# Designing a minibinder for an Oenococcus methyltransferase

Our target is a SAM-dependent methyltransferase from Oenococcus.

Target sequence: MMARNYEKLSEAYYDKIAARFDWSIDGLLSYPFKRLINHELHLQHGQQLLDVGCANGRLLALLNRQAKIQATGLDISAQMIALAKKRLPRGRFVCASAERLPFADGEFDYVICSASFHHFPDPDLFLQEAKRCLEKQGRLIIAEVNIPIFHDFYNRHVAATSEDGDVKAYRPSELSVLFQRNGWQIQKRRLIFQIQYYELSL

Starting binder: VTPEEVERLFDRVQATARRLRRRARRLNGGTDDSDDAQFLAFLLDFLEVQRAEFAASGAEEKAAQMLADIQKILDNMERELDEAE

Co-folded model of the target and the binder:
């Protein structure tokens, strides 16, 4: 049985909707995640931030209003990266897979994954790469979809056949196990309706 | 599509969302603790931001399409609430 190419599915879908993303249902559904992250983070001038799955850069631009940050964004969609560069011209934006982050060890004060974790075919690989890229006192921020009802049905029927490159939806208990087996400590957790939010440290 | 038509669509969609949120809150003891009420609260916040963005920079066709898509979601939510009552 041939494995799904989730990265190609995600790339193709988001390339198609990139130009209208902020005016789309995907834009609507992702907005509460950005608002929550902006509320929870208290940034200082000059901090190095990486947004993995940065899309058109809307979250990084929002955070940059809070404090002048050194913004880096990564996304598999070249069209999203082009839009992100327009939105935040002084930022660094890279079109690449989240499974191999093309950044130096210890480079970032924050690594952020907003509503993107469910697209990663190998979440353990991402979690180890985020650990490598993060400064020792830094934080990994994950804000992810929480679907408490029909979770197994969703993973079996929707995620497996999704054209947008979804891999699976995670229960909070599943994410906790993943974080801990990869050496992450949960410093903060918030469950707000369809959002599970985590601040993680080494 | 004209800017005036988009503003009327915002008025209509926001009014529908507010009405459904009030209904969802009544069914949940006057709180936003239900899935429907929380989604509608987030939707209303999002609509305010997008309406301000529309007023500042336009995008009539994109805004109209977004509002039509949101209206379909609201229509489905209303139907589900009607069936539950």

Every structure and change in binding we discuss is a computer prediction, not a measurement.

## Around the target's W23 and F193

Here's what E53A/I70R does to our starting binder: it sharply lowers predicted affinity. Binder E53 lies against target W23, and I70, on helix 3, against target L28. The variant has no reliable pose, so we can only infer why: alanine shortens one contact, while arginine brings a charge to a greasy surface.

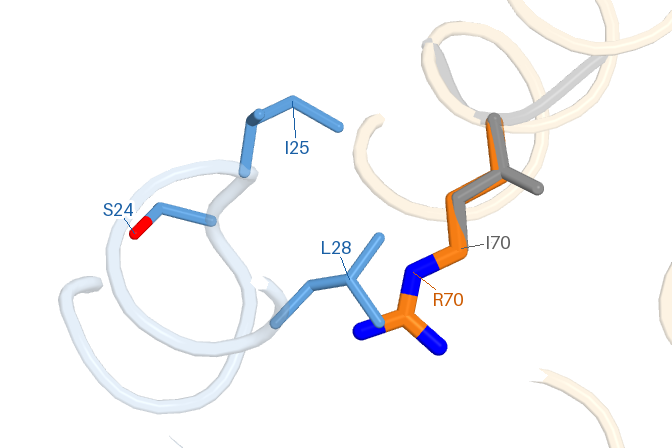
I70R overlaid on the earlier pose near target S24, I25 and L28, with the old side chain gray, the new one orange and the target blue. Only one of the repeated predictions is pictured each time, with dashes for its possible hydrogen bonds; the text goes by what most predictions agree on, which may be fewer bonds.

Carrying Q50I/M66P, the binder is expected to attach far less firmly. Its Q50, on helix 2, hydrogen-bonds to target R58 and the backbone of D22, and both Q50 and M66 touch target W23. Isoleucine cannot make those bonds, and proline may disrupt helix 3. No convincing complex emerges.

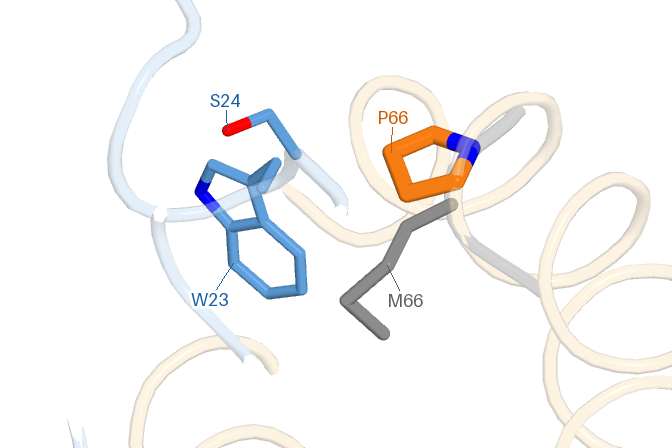
M66P overlaid on the earlier pose near target W23 and S24.

The Q38M/F39L variant shows poorer predicted binding. Both original helix 2 residues rest on target F193, and without them the placement is uncertain. Both replacements are hydrophobic, so greasiness alone appears insufficient here.

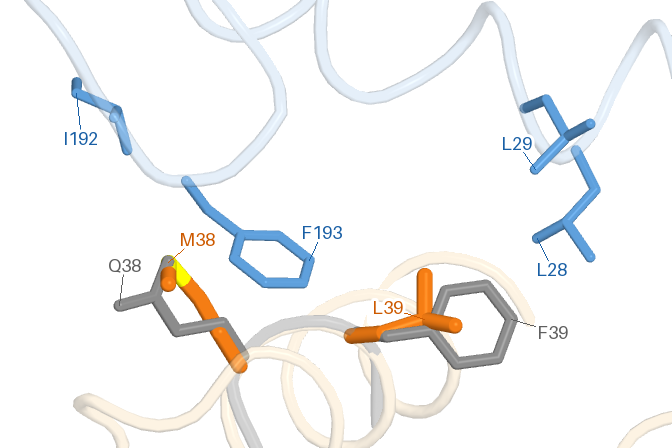
Q38M/F39L overlaid on the earlier pose near target L28, L29, I192 and F193.

Relative to the running best, still our starting binder, Q50A/M66F is predicted to bind much worse, and its pose is unresolved. Alanine gives up the glutamine's hydrogen bonds, and a rigid ring may fit target W23 less well than flexible methionine. Either could be responsible.

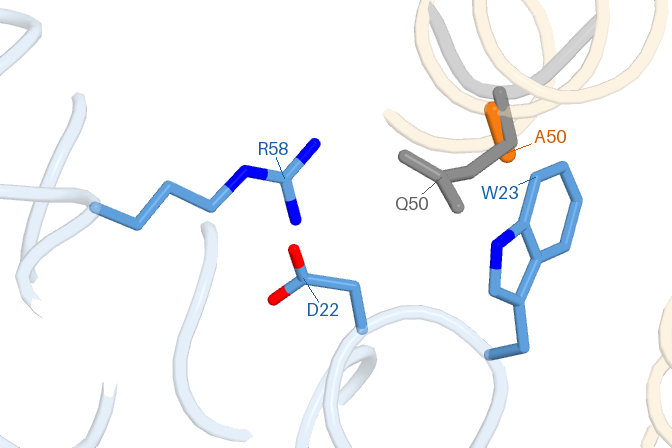
Q50A overlaid on the earlier pose near target D22, W23 and R58.

The D35A/E48D variant is expected to bind more tightly than the running best, so we carry it forward. Binder D35 sits against target F193, whereas alanine just grazes target I149 and F153. Removing a charge from these nonpolar surroundings may help. Binder residue 48 has no lasting contact in either form, but we cannot separate the two effects.

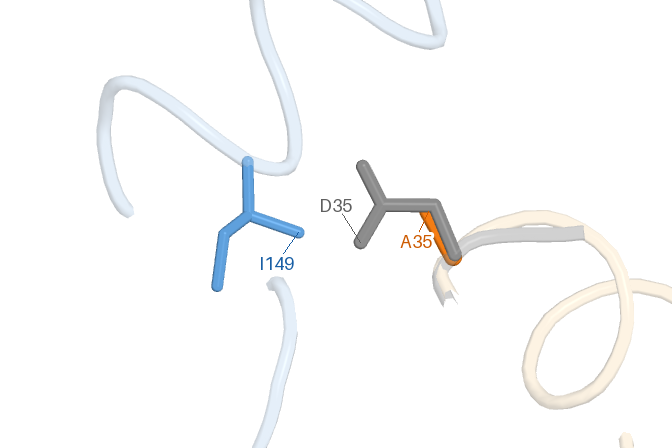
D35A near target I149, with the old binder overlaid on the new pose.

We check Q38L/E53H in silico, and it looks like a major downgrade, with no trustworthy pose. The substitutions alter binder contacts with target F193 and W23, respectively. Perhaps branched leucine and a histidine ring fit these aromatic surfaces less well than the flexible originals.

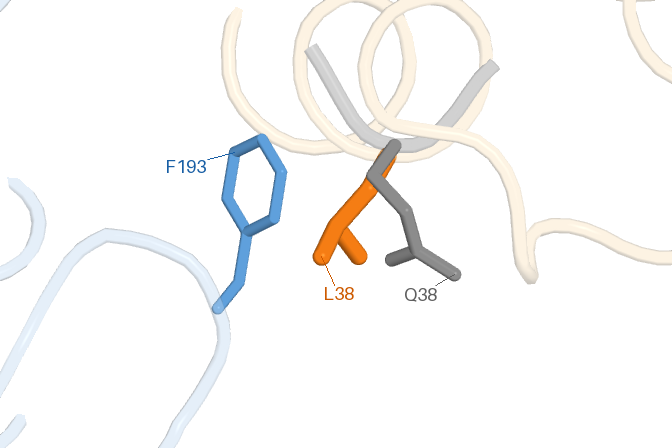
Q38L beside target F193.

Here's what F39L/S57N does: it greatly reduces predicted affinity. In the running best, binder F39 leans on target F153, while S57 has no regular partner. The variant cannot be placed with confidence. F39L now appears in two designs predicted to be weaker, which suggests that the aromatic ring matters, though neither isolates it.

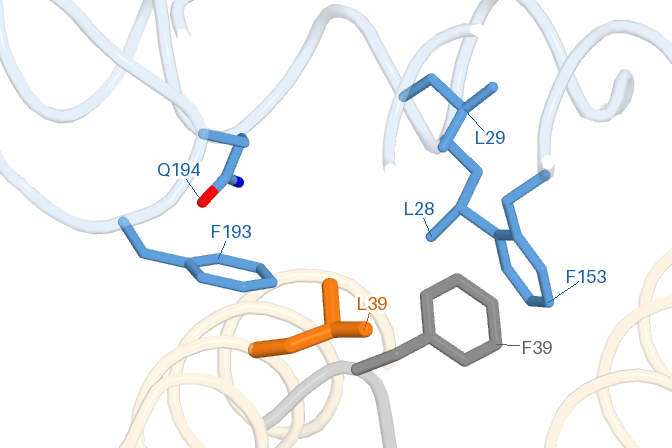
F39L among target L28, L29, F153, F193 and Q194.

Carrying V49I/Q50L, the binder is predicted to hold on much less firmly, again without a dependable pose. Isoleucine adds bulk where binder V49 meets target Y31. Leucine is roughly glutamine's size but cannot hydrogen-bond to target D22 or R58, so polarity at position 50 looks important.

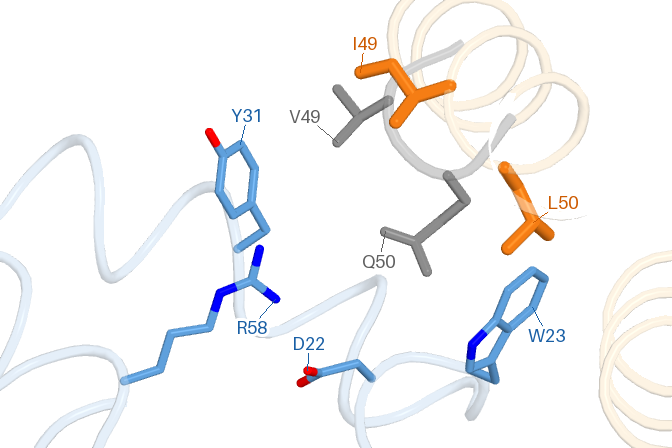
V49I/Q50L near target D22, W23, Y31 and R58.

## Along the target's Y31 and R35

The F42Q/D45Q variant shows weaker computed binding. Binder F42 covers target L28, Y31 and P32, and D45 forms a salt bridge with target R35. The variant docks differently: both glutamines meet target W23, and Q42 hydrogen-bonds to target R58. Losing a hydrophobic anchor and a charge pair together plausibly lets helix 2 relocate.

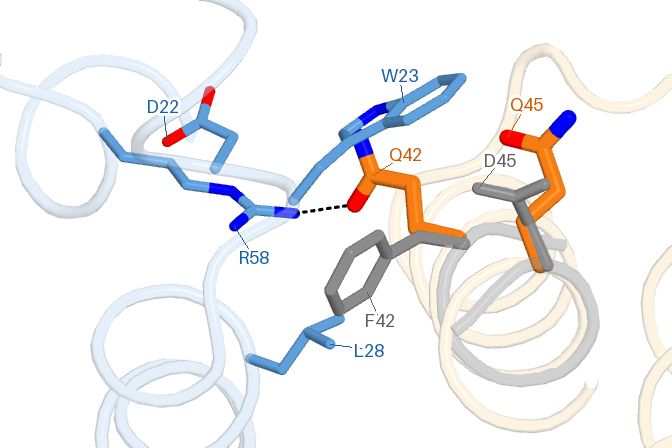
F42Q/D45Q near target D22, W23, L28 and R58, with the old binder overlaid on the new pose.

Relative to the running best, D45F/E80R is predicted to bind worse. The new phenylalanine lies against target Y31 and R35 but cannot keep the salt bridge. On helix 3, binder E80 pairs with target R156, whereas arginine finds no stable partner and may be repelled. The added packing apparently does not make up for these changes.

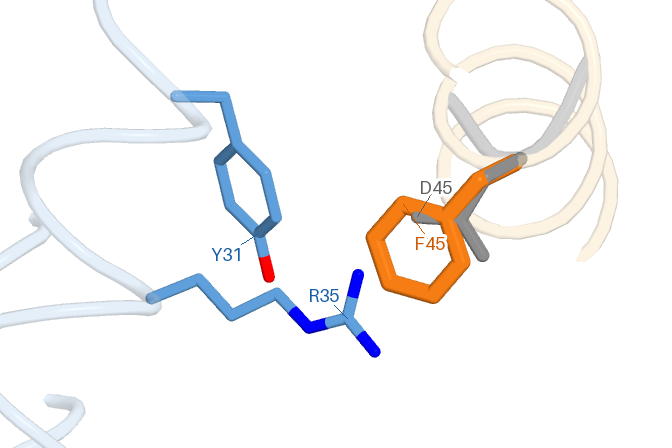
D45F beside target Y31 and R35.

## The periphery and the target's H157

The L9A/A41L variant is expected to bind more tightly than the running best, and it takes over that role. Neither position, on binder helices 1 and 2, touches the target consistently before or after. The contacts do not explain this gain.

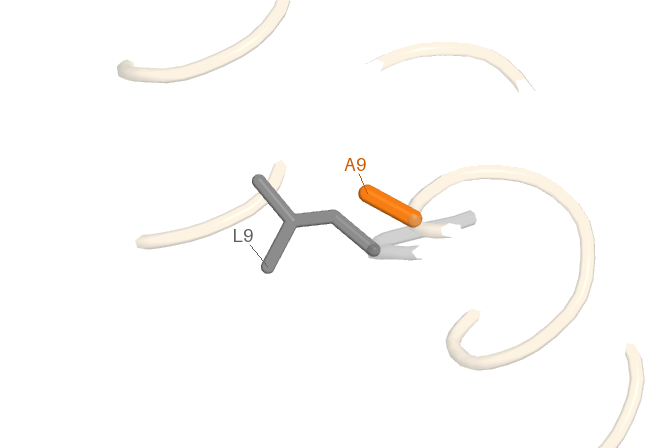
L9A, with no target residue close enough to draw.

We check S57E/E80D in silico, and it looks like an upgrade, so we keep both substitutions as well. Binder residue 57 still has no steady contact. The shorter D80 gives up the salt bridge to target R156 and rests against H157. Meanwhile, binder K72 gains contact with target T161, and binder N76 hydrogen-bonds to the backbone of H157. Helix 3 may be settling more snugly, and the salt bridge at position 80 seems dispensable.

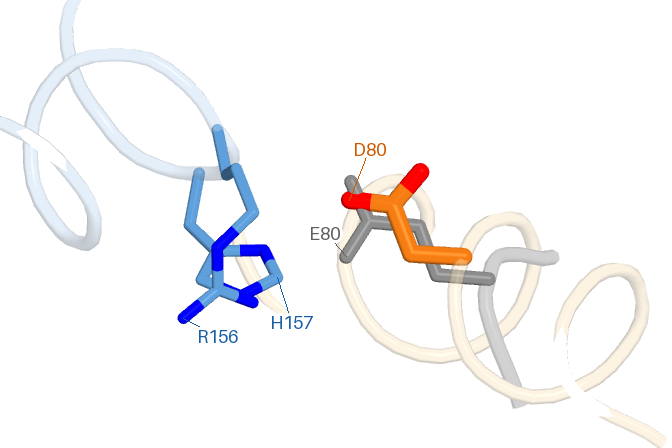
E80D beside target R156 and H157.

Here's what L43I/M77L does: it cuts predicted affinity steeply. Binder residue 43 still touches target L28, and 77 still touches target H157. But their neighbors suffer: binder F39 and F42 lose L28, and binder I73 loses H157. Even conservative substitutions change a side chain's branching, which may unsettle the packing around it.

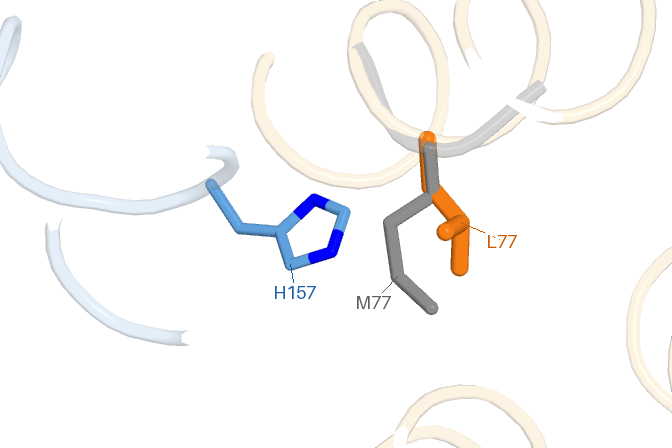
M77L beside target H157.

Carrying D36N/I73V, the binder is expected to attach far more weakly. Its D36 makes a salt bridge to target R156 and a hydrogen bond to H157, and neutral asparagine keeps neither. Binder I73 spans target I25, H157 and V158, while valine, one carbon smaller, only brushes I25. Both losses could contribute.

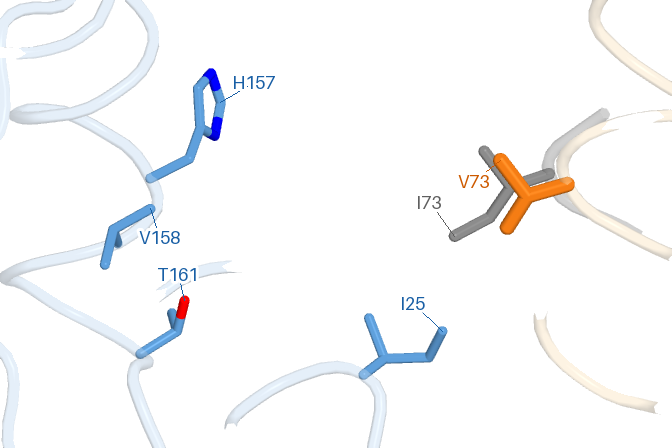
I73V near target I25, H157, V158 and T161.

## Back to the target's W23 and F193

The Q38K/Q50Y variant shows much poorer predicted binding and no credible pose. Lysine puts a charge beside target F193. Tyrosine can hydrogen-bond, but its bulky ring probably cannot reproduce glutamine's geometry between target D22 and R58.

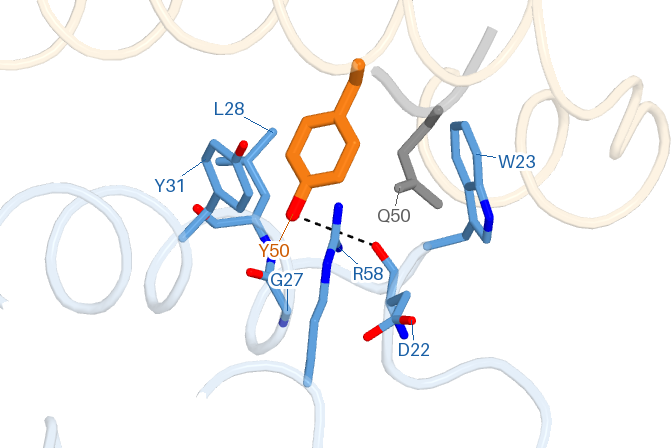
Q50Y among target D22, W23, G27, L28, Y31 and R58.

## The interface as a whole

Our best design combines L9A/D35A/A41L/E48D/S57E/E80D. It has a confidently modelled interface and is predicted to bind far better than the starting binder.

Its sequence: VTPEEVERAFDRVQATARRLRRRARRLNGGTDDSADAQFLLFLLDFLDVQRAEFAAEGAEEKAAQMLADIQKILDNMERDLDEAE

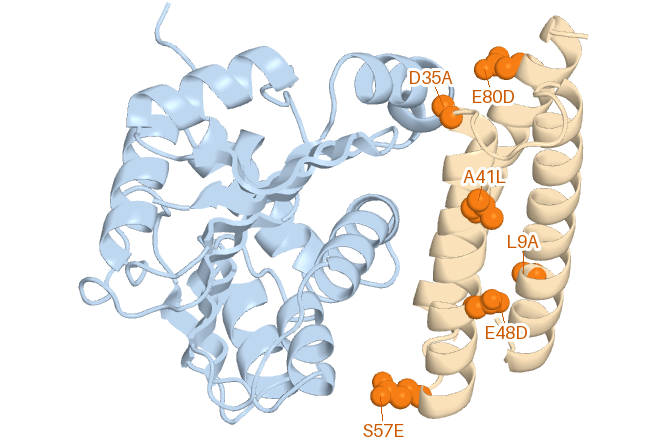
The final complex, with the target pale blue, the binder pale orange and the side chains that differ from the start as orange spheres.

So what does this target want? Since substitutions come in pairs, preferences at single positions remain inferences. The predictions favor a closely fitted hydrophobic center, with binder F39, F42, L43, F46 and I70 around target L28, and binder M66 and E53 against target W23. They also favor keeping binder Q38 at target F193, and the reach of binder I73 and M77 at target H157.

Around that center, they favor specific polar partners on the binder: glutamine at 50 for target D22 and R58, and aspartates at 45 and 36 for target R35 and R156. At the edges, the preferred design has a small, neutral residue at 35 and a short acid at 80.

The predictions argue against replacing Q50, neutralizing D36 or D45, putting proline in helix 3, or adding positive charge at 38, 70 or 80. They also caution against assuming that one hydrophobic side chain can stand in for another.